# A nanobody against the methyltransferase UbiE

The starting design is a nanobody of 112 residues that sits against a largely helical surface of UbiE, a ubiquinone/menaquinone biosynthesis C-methyltransferase from the PVC group of bacteria. Every structure and binding effect described here is computed, and none is measured.

Target sequence: MTPLPHPDPRTPFFDSIADAWDGWHDLPALEAKLAELFERFGVQPDEHVVDVGCGTGNLTLALLARLGSRGRVTALDISPSMLARAALKTTDTRVSWHEASADRLPLPDATCDRILCFSAWPHFDRPDNVVVEFNRALRPGGFAHILHLIAKEKVNRIHGAAHPSVHADRLPPVGEVAALFSANGFRVIETEDNASRYLLSARKEPAT

Starting nanobody: EVQLVESGGGLVQAGGSLRLSCVASGITGGLGAVAWYRQPPGNERDWVATIVLKNTWYADSVKGRFTVSRDNAKNTLYLQMNSLEPEDTATYYCWDMFRDIWGQGTLVTVSS

The predicted pose of the binder on its target:
Amino acid sequence: MTPLPHPDPRTPFFDSIADAWDGWHDLPALEAKLAELFERFGVQPDEHVVDVGCGTGNLTLALLARLGSRGRVTALDISPSMLARAALKTTDTRVSWHEASADRLPLPDATCDRILCFSAWPHFDRPDNVVVEFNRALRPGGFAHILHLIAKEKVNRIHGAAHPSVHADRLPPVGEVAALFSANGFRVIETEDNASRYLLSARKEPAT
Amino acid sequence: EVQLVESGGGLVQAGGSLRLSCVASGITGGLGAVAWYRQPPGNERDWVATIVLKNTWYADSVKGRFTVSRDNAKNTLYLQMNSLEPEDTATYYCWDMFRDIWGQGTLVTVSS
Repeated sequence: MTPLPHPDPRTPFFDSIADAWDGWHDLPALEAKLAELFERFGVQPDEHVVDVGCGTGNLTLALLARLGSRGRVTALDISPSMLARAALKTTDTRVSWHEASADRLPLPDATCDRILCFSAWPHFDRPDNVVVEFNRALRPGGFAHILHLIAKEKVNRIHGAAHPSVHADRLPPVGEVAALFSANGFRVIETEDNASRYLLSARKEPAT
Repeated sequence: EVQLVESGGGLVQAGGSLRLSCVASGITGGLGAVAWYRQPPGNERDWVATIVLKNTWYADSVKGRFTVSRDNAKNTLYLQMNSLEPEDTATYYCWDMFRDIWGQGTLVTVSS
């Protein structure tokens, strides 16, 4: 794994909350909602899925429950403490854990089938670089999803009350993210931006 | 049913102190991530202070004057407000960040 070129100022904050993170969530309800979304997204058992900003690994665990024996998860986060917590939850050899930034995925060109960014998008300083990197790592016809299971207004309020390092980390209207994906080789297939959730689904355009 | 109830507001002279309480009921496992907000008359709610586990942080306007703390045995969050200024006049609310539950508020009036 390539080390980050510069320390991310958010890492000390995420490290400080890693131990308690899961206790703030209804994990069985979260797993059920994610399983429903994986069905809606059409996640197949043999996919190679990337979990960007994996945190304590709750999305990764839900993916592993759906994927078959040939499926794989590449999970990454900037927080070593979050990754340590995630890795303690499973010994499944289909997952690999990486301390990495979203704008430099630990994958060759055109390797993965799907990228999921669950509850991480507002923390990217250069979201344009992140979308370019998603396009690079996805196979042609692969999918990317940006997902939050609460309203954008609540995400932004939580960040505004959190550690100062994340005060500027705001989730924009979904149309802005959709425009960014469309400008960078994706066709946006679905958006939601409402009181219940925030969702963008996009497909990498096939190569010609 | 989870509820948050603030208390301890009142009238105080500039330079004085107050301690606000936020008592949680109907919570299993205690208060985890809680913030204080305030709403000055005719204005939006502004963030004041947050406590998550042992970590605390404060808005610049209150840093050094306000201290947030908690008593897990009582499911109670405290805001100690010192060196109060007229600009601190507001209704103060506690907010359970991840449950998204607000208290009803308690009014603090700081007279000059």

Residues are numbered sequentially along each chain, without an antibody numbering scheme.

The site joins two stretches of the target. In the first, F13, I17, A20, W21 and W24 offer a hydrophobic face to the binder's three CDR loops, with A33, V52, L53 and F98 of the binder gathered around the W24 ring. The second, from target K154 to H167, meets CDR2, CDR3 and the framework residues Y37, W47 and W102. Each design below is made from the best one so far, called the parent, and compared with it.

## G32M

Binder G32, in CDR1, only grazes target W24. Provided G32M is present, the binder's grip on the target is predicted to stay about the same. The methionine lies against target A20 and W24, and binder L53 and R99 reach target D19 and W24 respectively, but binder F98 loses target I158. Gains and loss may cancel. The parent stays.

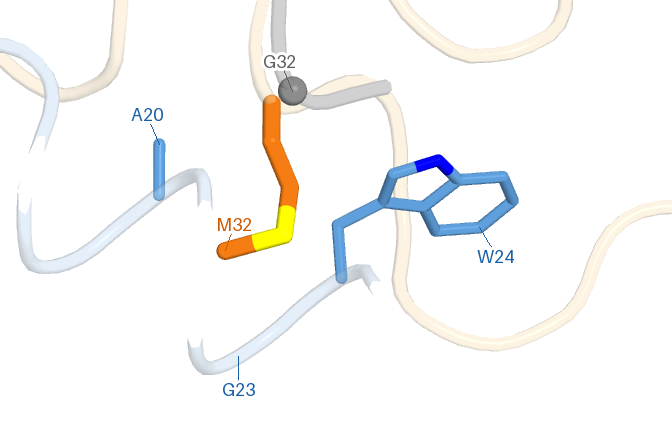
G32M beside target A20, G23 and W24, with the old side chain in gray, the new one in orange and target residues in blue. In every panel, a dashed line is a polar contact in that particular model; only those that persist from model to model count as bonds in the text.

## G32Y+D100Y

This design pairs a tyrosine at binder G32, on the edge of target W24, with another at D100 in CDR3, which touches target K154 and forms a salt bridge with R157. The prediction for G32Y+D100Y: likely a poorer binder than the parent. Y32 only brushes target A20 and W24, while Y100 rests on K154 and R157 and trades the salt bridge for a hydrogen bond to R157. Either a poorly seated ring or the lost charge could be responsible. Neither mutation is kept.

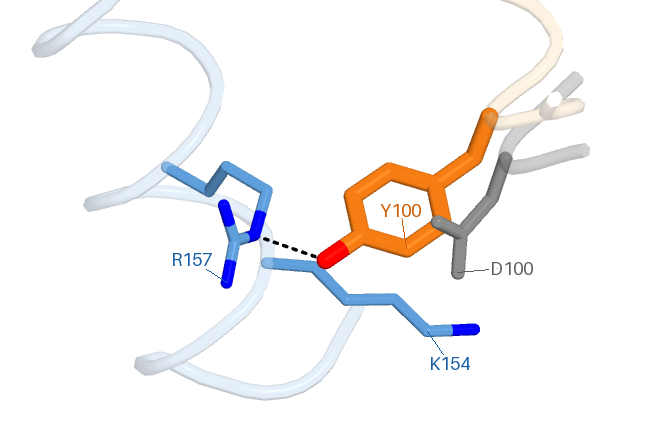
D100Y with target K154 and R157.

## T50E

Binder T50, in CDR2, sits against target A161 and hydrogen-bonds to its backbone. Introduced into this binder, T50E is a predicted setback for binding. The nanobody adopts a different pose, in which E50 forms a salt bridge with target R157. A long, charged side chain probably cannot fit where the compact threonine meets the backbone, and the new ion pair does not appear to compensate. T50 stays.

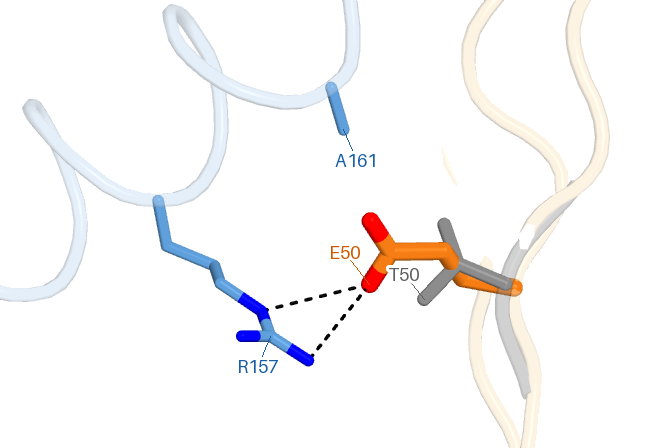
T50E near target R157 and A161, with the old binder laid onto the new pose.

## V52I+W57Y

In CDR2, V52 touches target I17 and W24, and W57 covers target F13, A162, H163 and P164. For the V52I+W57Y variant, the predicted strength of binding grows. I52 keeps W24 and exchanges I17 for F13 and A162, while Y57 keeps A162, H163 and P164. Binder L53 now reaches target I17, and binder D100 forms a salt bridge with K154. The longer isoleucine may fill space that the smaller ring vacates, though the two effects cannot be separated. This design becomes the parent.

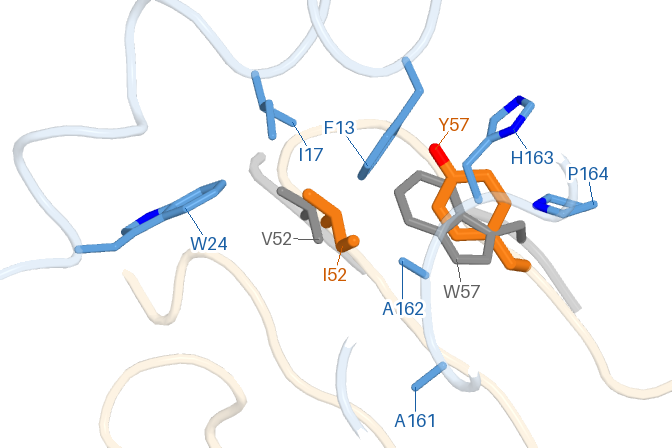
V52I+W57Y among target F13, I17, W24, A162, H163 and P164.

## L53V

Binder L53 lies across target I17, A20 and W24. As far as binding the target goes, L53V is predicted to be neutral. The shorter valine gives up A20 but retains I17 and W24, which suggests that the A20 contact adds little here. The parent keeps its leucine.

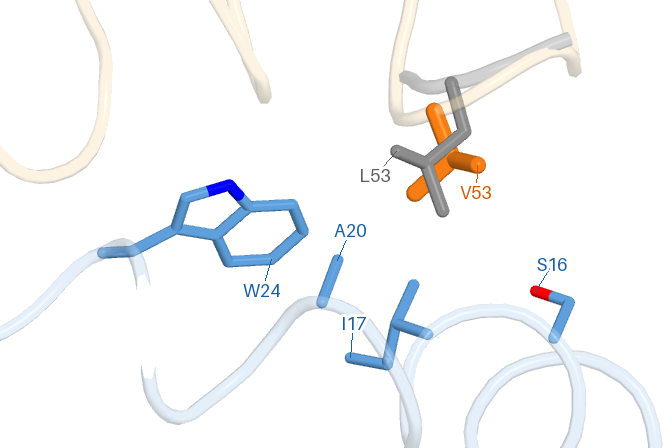
L53V beside target I17, A20 and W24.

## D100F

In the parent, binder D100 rests against target K154 and pairs with its charge. With D100F present, the binder's hold on the target is expected to be much as before. The phenyl ring meets target I150, K154 and I158. Nonpolar contact apparently makes up for the salt bridge, so a negative charge does not seem essential at this position. D100 remains.

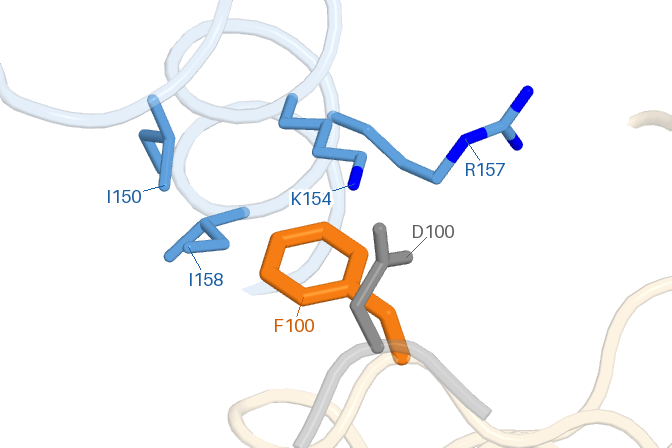
D100F with target I150, K154, R157 and I158.

## L53F+Y57F

Binder L53 spans target I17, A20 and W24, and Y57 lies on target A162, H163 and P164. The outlook for L53F+Y57F: likely a far poorer binder than the parent. F57 keeps the tyrosine's contacts and binder N55 gains a hydrogen bond to target S16, but F53 touches only A20. The loss of I17 and W24 is a plausible cause, although the missing hydroxyl at position 57 may also matter. The pair is discarded.

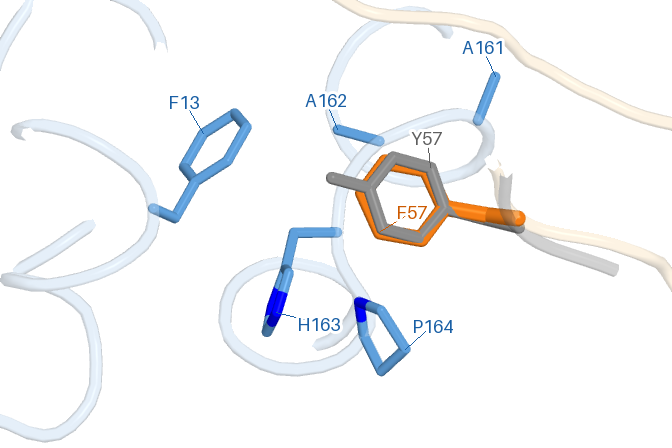
Y57F against target A162, H163 and P164.

## G32D

With no side chain, binder G32 makes only glancing contact with target W24. Placed in this parent, G32D is a computed improvement for binding. The aspartate both rests against W24 and hydrogen-bonds to it. Tryptophan offers a ring NH as well as a nonpolar face, so a short hydrogen-bond acceptor plausibly suits its edge. G32D joins V52I and W57Y in the new parent.

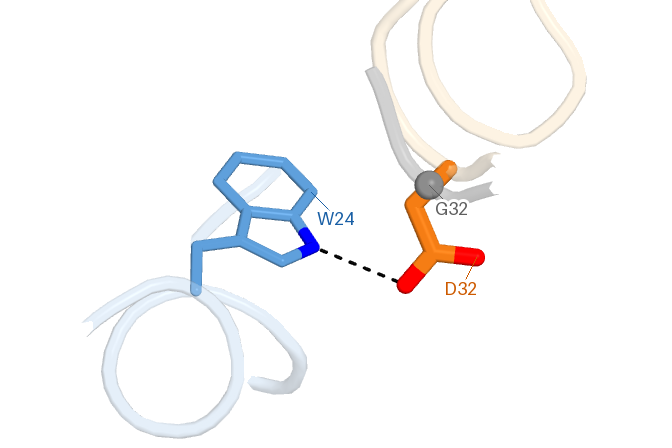
G32D beside target W24.

## M97R+F98L

In CDR3, M97 touches target I158 and A161, and F98 bridges target W21, W24 and I158. For the M97R+F98L variant, predicted binding strength falls sharply. The modelling yields no reliable placement of the binder, so new contacts cannot be described. Putting a charge on a nonpolar patch and removing an aromatic ring could each be costly. The parent is unchanged.

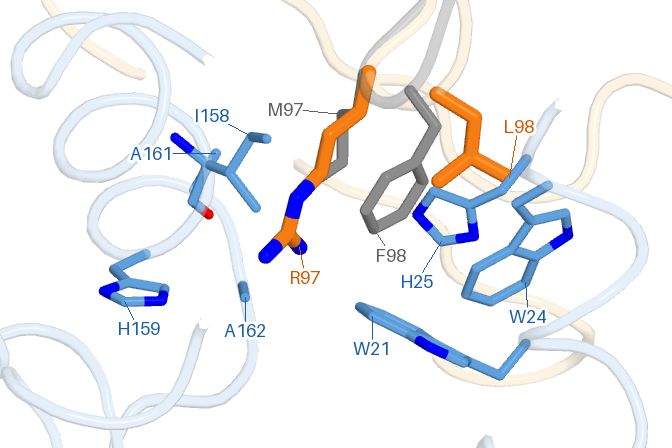
M97R+F98L, laid onto the earlier design's pose, near target W21, W24, I158 and A161.

## L53F+N55D

Binder L53 contacts target I17, A20 and W24, while nearby N55 just reaches target S16. Where binding is concerned, L53F+N55D is predicted to be strongly detrimental. F53 keeps the leucine's partners, and D55 hydrogen-bonds to S16. Elsewhere, binder D32 loses its hydrogen bond to W24, I52 loses target F13 and M97 loses target A161. These scattered losses suggest a less snug fit overall, which cannot be assigned to either mutation. Both are dropped.

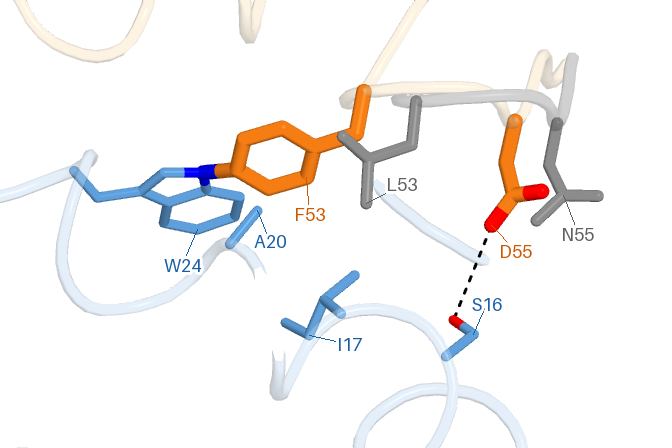
L53F+N55D with target S16, I17, A20 and W24.

## T50E+N55S

Binder T50 hydrogen-bonds to the backbone of target A161, and N55 skims target S16. Provided T50E+N55S is present, the binder's hold is predicted to loosen greatly. No dependable bound arrangement emerges. Because T50E alone is unfavorable in an earlier parent, the glutamate is the likelier cause, though N55S may contribute. The parent stays.

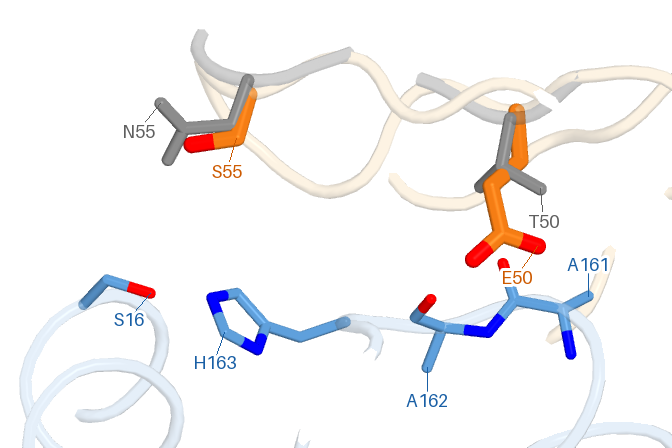
T50E+N55S, laid onto the earlier design's pose, near target S16, A161, A162 and H163.

## F98E

The ring of binder F98 links the two stretches of the site through target W21, W24 and I158. The forecast for F98E: likely a much weaker binder than the parent. The glutamate retains only W24, and binder D100 loses its salt bridge with target K154. A carboxylate is probably a poor substitute for a phenyl ring among these hydrophobic side chains. F98 is retained.

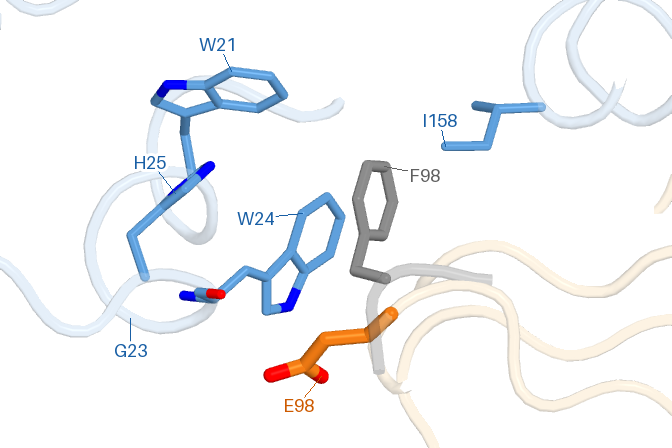
F98E among target W21, W24, H25 and I158.

## D32L

Binder D32 touches target W24 and hydrogen-bonds to it. Introduced into this binder, D32L is a large predicted setback. Leucine still contacts W24, but its side chain cannot form the hydrogen bond. That loss may explain only part of the drop, since glycine and methionine perform alike in the starting design without the bond. The branched shape may also fit poorly. D32 stays.

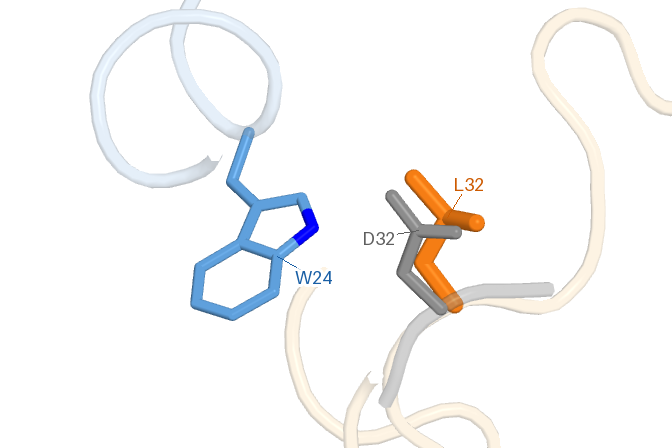
D32L beside target W24.

## L53F+F98Y

Binder L53 and F98 both touch target W24, with L53 also meeting I17 and A20, and F98 meeting W21 and I158. For the L53F+F98Y variant, the computed strength of binding shrinks greatly. F53 keeps the leucine's contacts. Y98 stays on W24 and hydrogen-bonds to its backbone, and its own backbone bonds to target K154, but it leaves W21 and I158. Also lost are the binder's D32 hydrogen bond to W24, its M97 contact with A161 and its D100 salt bridge with K154.

The hydroxyl may draw the ring out of its hydrophobic seat. However, L53F also appears in two earlier designs that fare badly, so the blame remains uncertain. Neither mutation is carried forward.

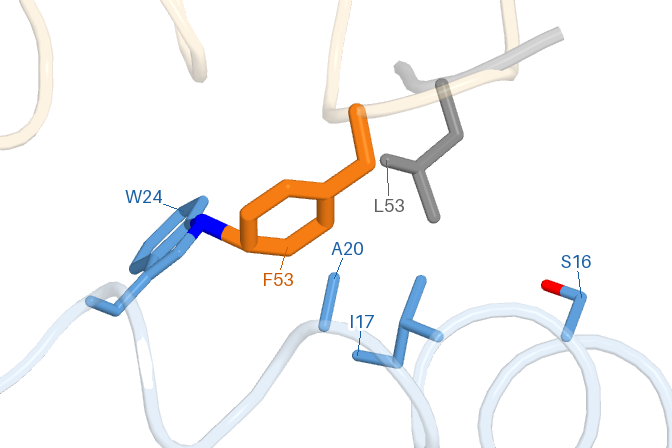
L53F with target S16, I17, A20 and W24.

## L53Y+Y57P

Binder L53 rests on target I17, A20 and W24, and Y57 on target A162, H163 and P164. As far as binding the target goes, L53Y+Y57P is predicted to be beneficial. Y53 keeps the leucine's partners and adds D19. P57 touches only P164, but binder N55 now meets target F13 and H163 and hydrogen-bonds to S16. Binder D32 loses its hydrogen bond to W24, so that bond is evidently not indispensable.

Proline may reshape or stiffen the loop so that N55 settles against the target, and tyrosine's polar tip may suit the surroundings of D19 better than phenylalanine does. Neither mutation is tested alone, so neither can take the credit. This design becomes the parent.

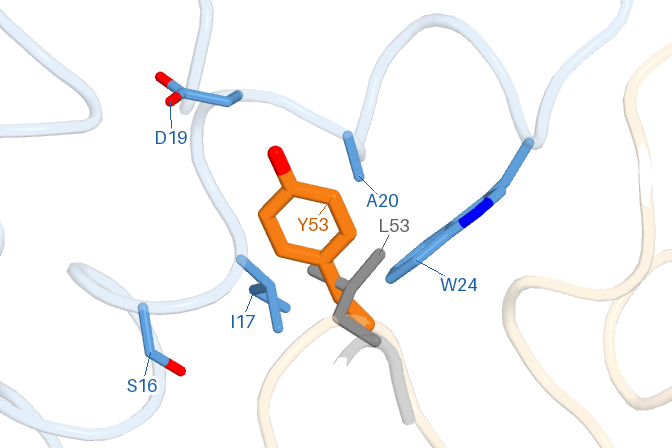
L53Y with target S16, I17, D19, A20 and W24.

## F98R

In this parent, binder F98 nestles among target W21, W24, H25 and I158. With F98R present, the binder's grip is expected to loosen greatly. The arginine touches W24 and hydrogen-bonds to the backbone of target G23, but leaves W21, H25 and I158. Binder D32 also loses W24, and Y53 loses target D19. Since either charge fares badly here, the likely need is for a nonpolar side chain that fills the space. The mutation is not kept.

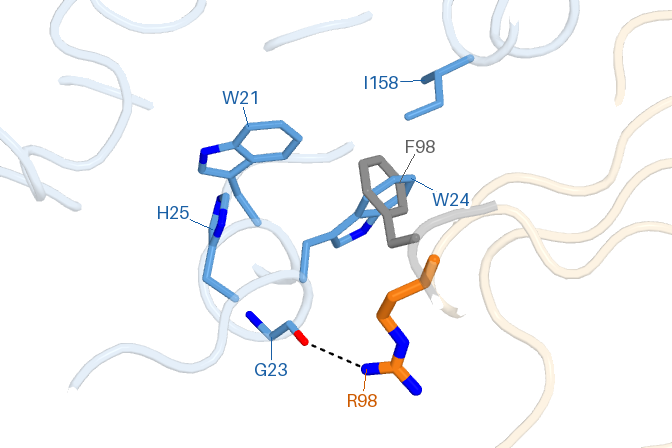
F98R near target W21, G23, W24, H25 and I158.

## The resulting design

The best design overall carries G32D+V52I+L53Y+W57P relative to the start. It is predicted to bind far better than the starting nanobody, and its interface is modelled with confidence.

Final nanobody: EVQLVESGGGLVQAGGSLRLSCVASGITGGLDAVAWYRQPPGNERDWVATIIYKNTPYADSVKGRFTVSRDNAKNTLYLQMNSLEPEDTATYYCWDMFRDIWGQGTLVTVSS

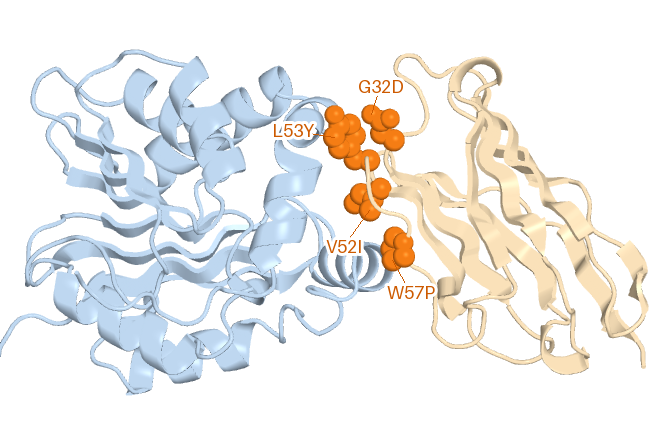
The whole final complex, with the target in pale blue, the binder in pale orange and the side chains that differ from the start as orange spheres.

## What the target asks of a binder

The predictions favor a binder that surrounds target W24 and joins it to the second stretch of the site. At binder position 98 they favor phenylalanine, bridging target W21, W24, H25 and I158. At position 50 they favor the small, polar threonine against the backbone of target A161. Binder M97, W95, Y37, W47 and W102 cover the surface around target R157, I158 and A161, although none is varied alone.

Around W24 and its helix, the favored side chains are a short, polar aspartate at binder position 32, isoleucine at 52, and tyrosine at 53 together with proline at 57, with N55 reaching target F13, S16 and H163. Position 100 is more permissive, accepting either an aspartate that pairs with the target's basic residues or a phenylalanine that makes nonpolar contact.

The predictions disfavor either charge at binder position 98, glutamate at 50 and leucine in place of D32. Phenylalanine at 53 deserves caution, though it is seen only alongside other mutations. Throughout, a new hydrogen bond or salt bridge does not appear to repay the loss of close fit against the target's W21, W24, I158 and A161.